The target is the putative N-acetyltransferase YafP from Shewanella: MISLADFFWLNCRNTHQHKAALTKFMENTANQSITPFSPQYASNVSLLVHECIQHIDHPRYTQAHLDAWSTAPRSARHWRQRLLRSQSWLLLNNDPSQPEVIGVINVETDFNHRGYIDSLYISPGKQRQGLAGKLYQTLEQWAITQGYHALSVDASYLSKGFFLKQGFQQVQPSYQITKGQVINGFYMKKDLT

The starting design is a 63-residue minibinder: MILEEMPEGAPGKEEILSIVRDVALEMEKTPDYWLNPDHHRRLRKLEKEIKERFGVEVTLFLQ

The site centers on a target strand running from Gln172 to Thr178. The binder's second strand pairs with it, while its first helix covers target Ile177 and Val182. All structures and binding effects here are computed, not measured. Each round mutates the parent sequence, meaning the best design so far.

## Round 1

Problem: Binder Leu3 rests against target Tyr175, while Val23 has no stable target contact. What do L3D and V23T do?

Solution: The modelled interaction gets weaker, so the parent stays. Asp3 loses the tyrosine contact, and removing that hydrophobic packing may be the cost, though V23T could contribute.

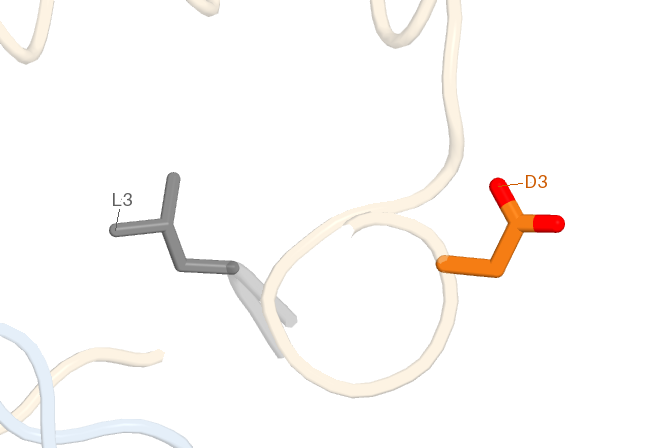
L3D, with the old side chain gray and the new one orange; target residues, blue elsewhere, are too distant to draw. The close-ups each come from a single predicted structure, whose polar contacts are dashed; the text goes by what most predictions agree on, which may be fewer bonds.

## Round 2

Problem: Binder Leu17 touches target Val182, and Leu43 touches target Ile177. How do L17F and L43F fare?

Solution: Predicted binding is about the same, and neither is kept. Phe17 adds target Tyr175 while Phe43 only grazes Ile177, so a gain and a loss may cancel.

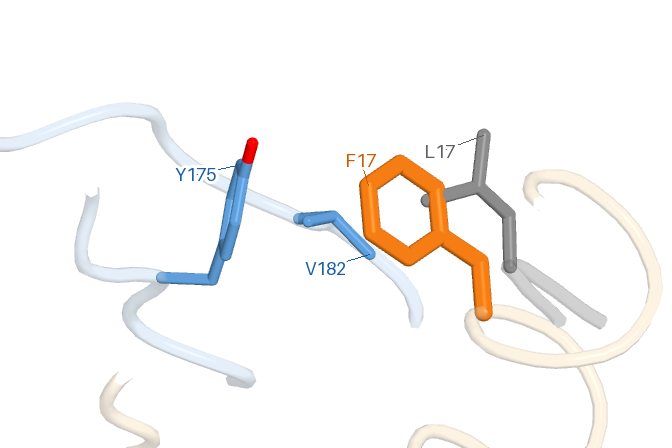
L17F beside target Tyr175 and Val182.

## Round 3

Problem: Arg21, in the binder's first helix, lies against target Gly180. What follows from R21I?

Solution: The modelled interaction gets stronger, and R21I joins the parent sequence. Ile21 keeps Gly180 and reaches target Val182; a branched hydrocarbon probably suits this nonpolar patch better than a charged side chain.

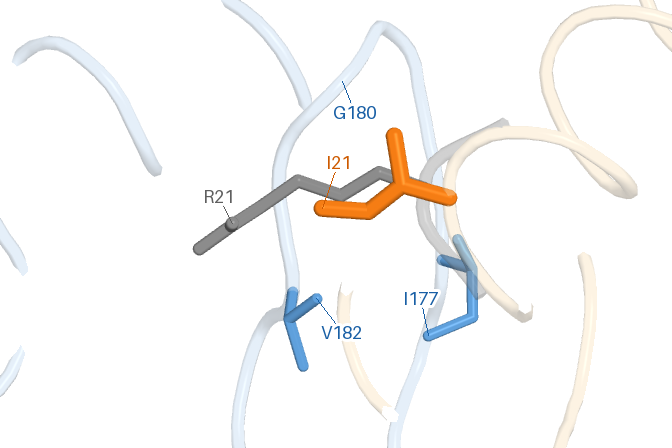
R21I with target Ile177, Gly180 and Val182.

## Round 4

Problem: Binder Val20 contacts target Ile177. Does V20I change anything?

Solution: The prediction hardly moves, and Val20 stays. Ile20 meets the same residue, and its extra carbon finds no new partner.

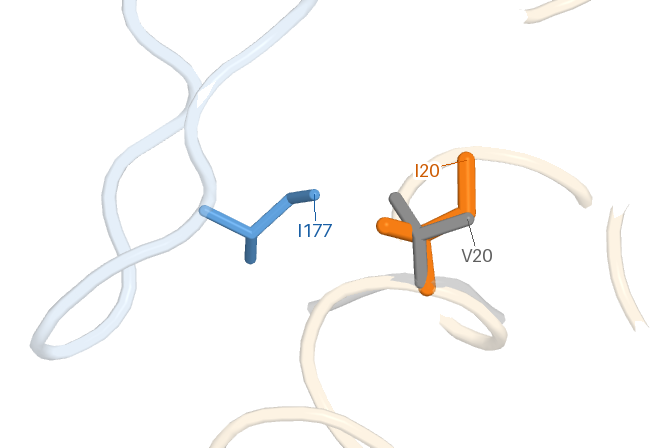
V20I next to target Ile177.

## Round 5

Problem: Binder Glu28 touches target Thr178 and hydrogen-bonds to the Lys179 backbone. Binder Phe61 lies across target Asp154 and Ser174 through Gln176. What about E28D with F61Y?

Solution: The pair is expected to hurt greatly and is dropped. The binder shifts, and Tyr61 retains its partners, but Asp28 loses the hydrogen bond. The shorter acid is a plausible cause, although neither mutation is tested alone.

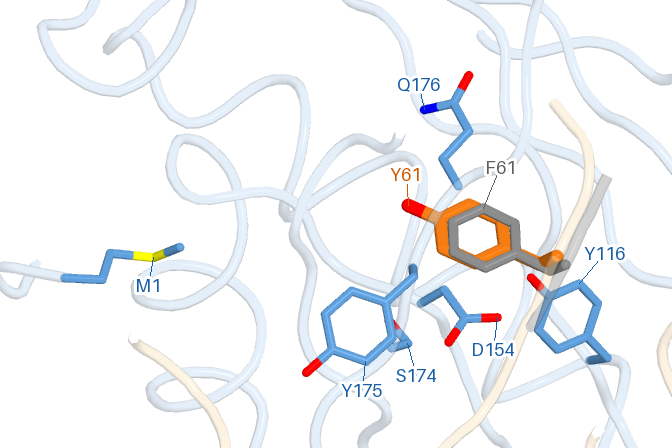
F61Y among target Tyr116, Asp154, Ser174, Tyr175 and Gln176.

## Round 6

Problem: Leu60, on the binder's second strand, sits against target Ile177. What does L60V do?

Solution: The modelled interaction gets much weaker, so Leu60 remains. No reliable binding arrangement emerges, leaving no contacts to interpret; leucine's length may support the interface or the fold.

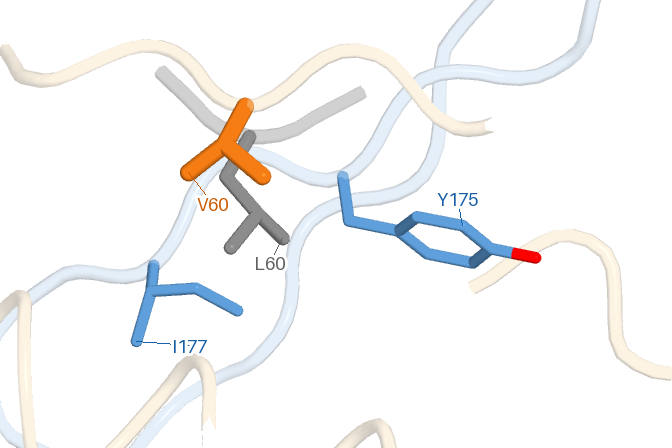
L60V near target Tyr175 and Ile177.

## Round 7

Problem: Glu5, on the binder's first strand, has no lasting target contact, and loop residue Leu35 brushes target Gln81 and Arg85. How do E5R and L35I fare?

Solution: They are expected to help greatly, and both carry forward. Arg5 forms a salt bridge with target Asp154 and lies against Gln172, Ser174 and Tyr187. The binder repositions, with its Ile2 now pairing backbone to backbone with target Ile177. Since Ile35 remains peripheral, the charge reversal is the likelier cause, though it is not isolated.

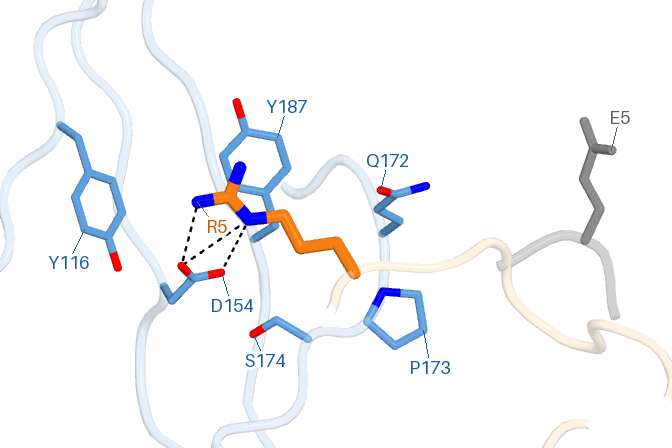
E5R with target Asp154, Gln172, Ser174 and Tyr187.

## Round 8

Problem: Binder Ile2 pairs with the backbone of target Ile177, and binder Lys13 touches and hydrogen-bonds to target Tyr175. What happens with I2A and K13V?

Solution: The modelled interaction becomes far weaker, and both are discarded. Neither new residue holds a target contact, and the binder shifts. Alanine may support the strand less well, while valine lacks lysine's reach and hydrogen-bonding tip.

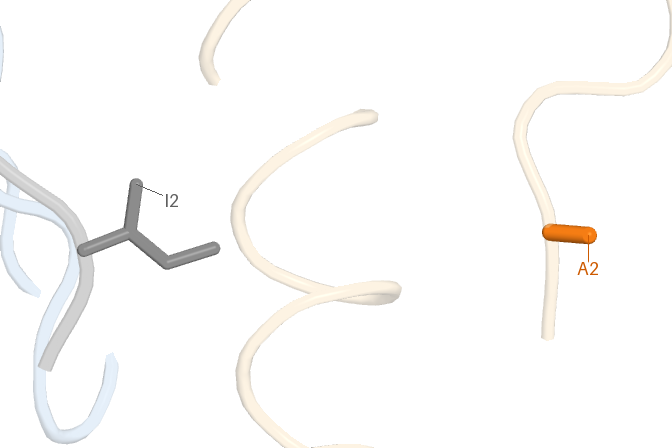
I2A, with no target residue close enough to draw.

## Round 9

Problem: Binder Glu28 hydrogen-bonds to target Thr178 and the Lys179 backbone. What is the effect of E28A?

Solution: It is expected to hurt, so Glu28 stays. Ala28 makes neither bond. As with aspartate earlier, the result suggests that this position needs an acceptor with glutamate's reach.

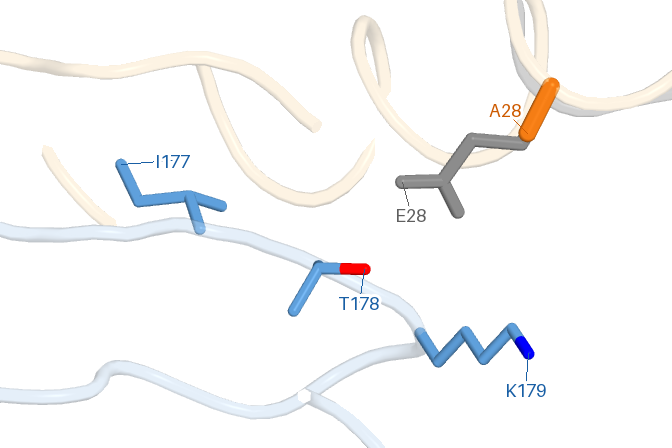
E28A beside target Ile177, Thr178 and Lys179.

## Round 10

Problem: Pro7, in a binder loop, only skims target Gln172 and Pro173. What does P7I do?

Solution: The modelled interaction gets much weaker, and the parent stands. Ile7 has no stable contact, and binder Gln63 loses a hydrogen bond to target Arg82. These changes hardly explain so large an effect; proline's rigidity may shape the loop.

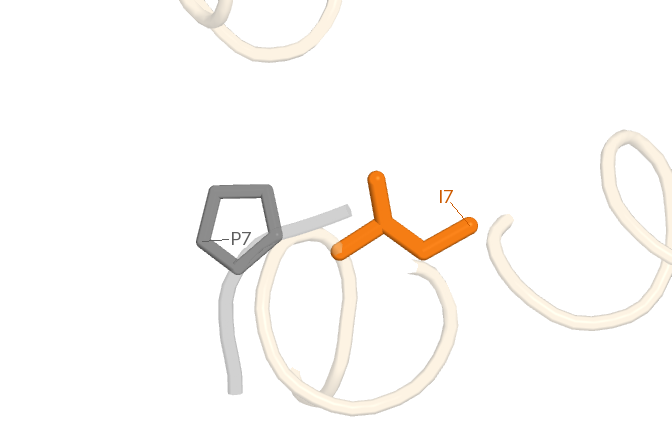
P7I, with no target residue within drawing range.

## Round 11

Problem: Binder Ala24 now grazes target Ile177, and binder Phe61 leans on target Arg114. What comes of A24V and F61E?

Solution: Predicted binding is essentially unchanged, and neither is adopted. Val24 settles against Ile177 and Glu61 forms a salt bridge with Arg114, gains that may only offset the lost aromatic packing.

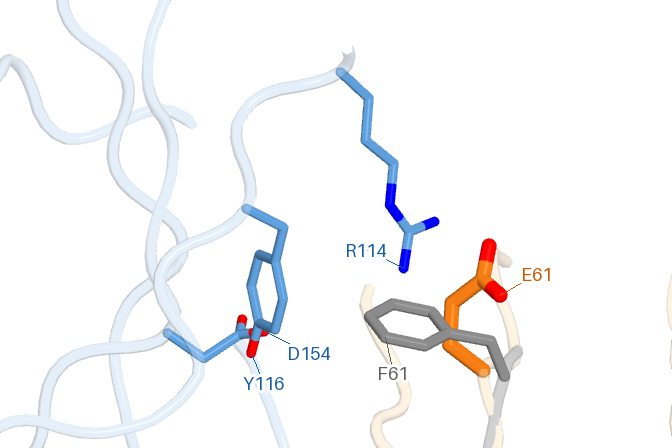
F61E with target Arg114, Tyr116 and Asp154.

## Round 12

Problem: Binder Leu3 now touches target Asp154 and Gln176, while binder Leu17 touches target Tyr175 and Val182. How do L3R and L17F fare?

Solution: The modelled interaction gets stronger, and both enter the parent sequence. Arg3 adds a salt bridge to Asp154 and a hydrogen bond to target Ser174, and Phe17 adds target Ile177. Charge pairing and broader packing may both contribute; the earlier neutral result with L17F involved another partner mutation and another pose.

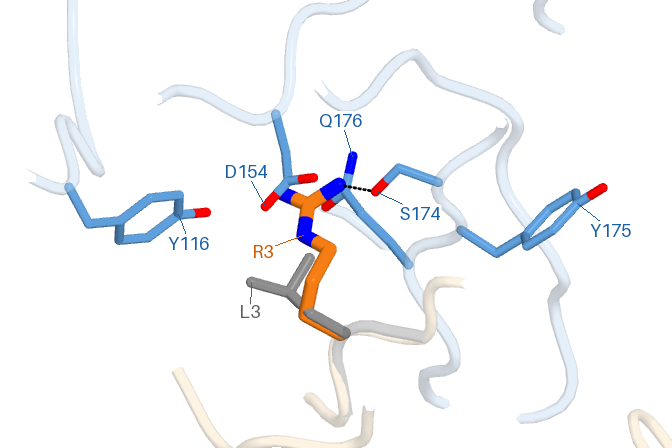
L3R among target Asp154, Ser174 and Gln176.

## Round 13

Problem: Binder Ile35 lightly touches target Gln81 and Arg85. What does reverting it with I35L do?

Solution: The change is predicted to be neutral, so Ile35 stays. Leu35 is equally peripheral, which supports Arg5 as the source of the gain in round 7.

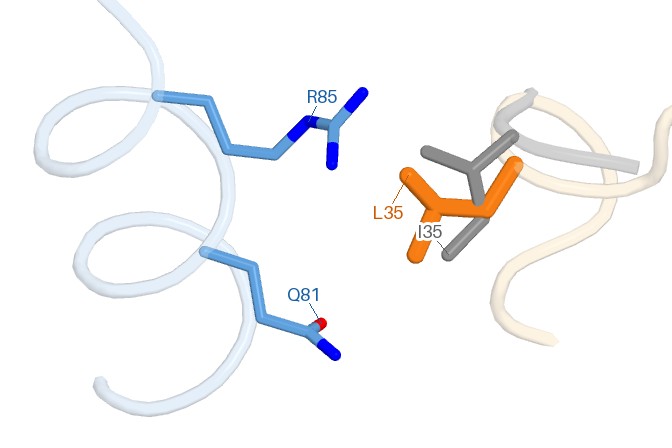
I35L near target Gln81 and Arg85.

## Round 14

Problem: Binder Arg3 engages target Asp154, Ser174 and Gln176, while binder Ile35 skims target Gln81 and Arg85. What about R3N with I35Y?

Solution: Together they are expected to hurt, and the parent is retained. Asn3 hydrogen-bonds to Asp154 and Gln176, and Tyr35 rests on Arg85. Neutral asparagine cannot keep the salt bridge, a likely cost, though the tyrosine may share responsibility.

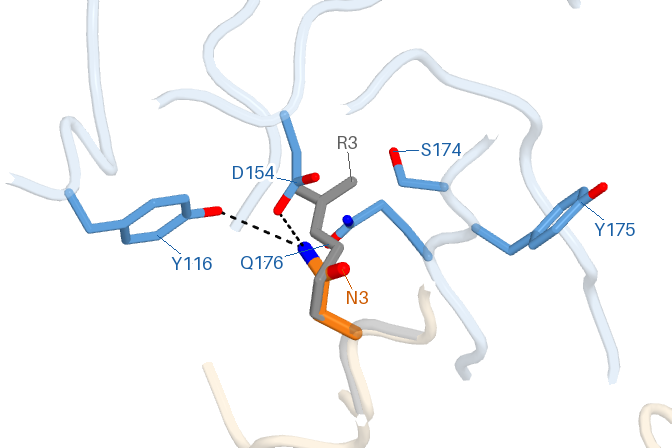
R3N with target Asp154, Ser174 and Gln176.

## Round 15

Problem: Binder Met1 lies against target Gln176 and Thr178, and binder Arg5 pairs with target Asp154. What do M1W and R5E do?

Solution: The modelled interaction gets far weaker, and both are rejected. Trp1 keeps the same partners, but Glu5 puts a negative charge beside Asp154. Trading attraction for repulsion probably explains much of the loss.

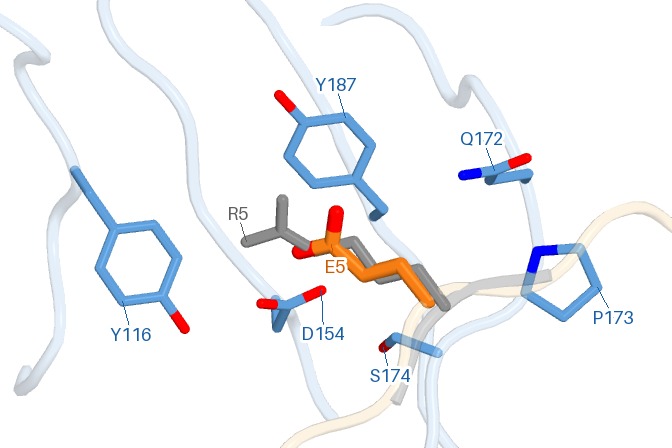
R5E beside target Asp154 and Tyr187.

## Round 16

Problem: Binder Glu8 touches target Pro173, and binder Lys13 touches and hydrogen-bonds to target Tyr175. What follows from E8D and K13R?

Solution: Predicted binding holds about level, and the parent stays. Asp8 still meets Pro173 and Arg13 keeps the hydrogen bond, so these charge-preserving swaps appear tolerated.

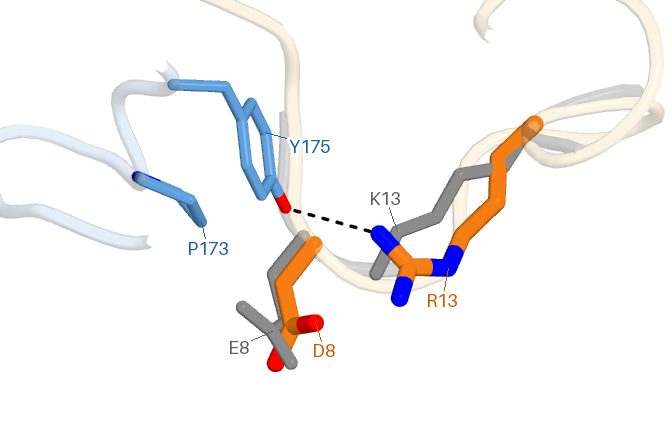
K13R and E8D with target Pro173 and Tyr175.

## What the target wants

The best design carries L3R, E5R, L17F, R21I and L35I, and its modelled interaction is far stronger than at the start: MIRERMPEGAPGKEEIFSIVIDVALEMEKTPDYWINPDHHRRLRKLEKEIKERFGVEVTLFLQ

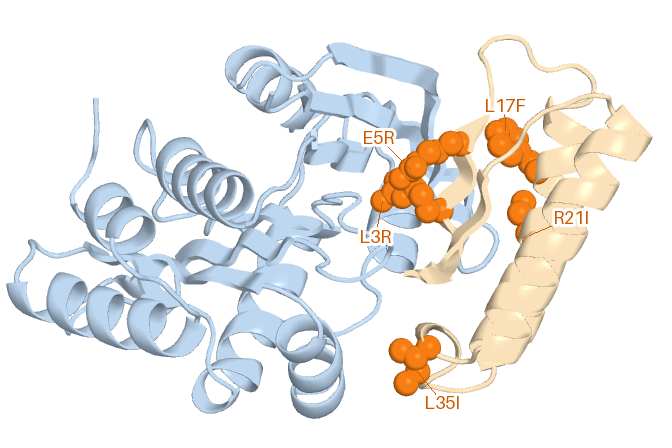
The final complex, with the target pale blue, the binder pale orange and the changed side chains as orange spheres.

The predictions favor a binder whose first strand pairs with target Tyr175 and Ile177 through positions 4 and 2, and presents arginines at 3 and 5 to target Asp154. On the binder's first helix, they favor hydrophobic side chains at 17, 20 and 21 over target Ile177 and Val182, a long hydrogen-bond donor at 13 for target Tyr175, and glutamate at 28 for target Thr178 and the Lys179 backbone.

They also favor keeping binder Pro7, probably Ile2 and, judging from the earlier pose, Leu60. The changes to avoid are an acid at binder position 5, loss of the positive charge at 3, and a shorter side chain at 28.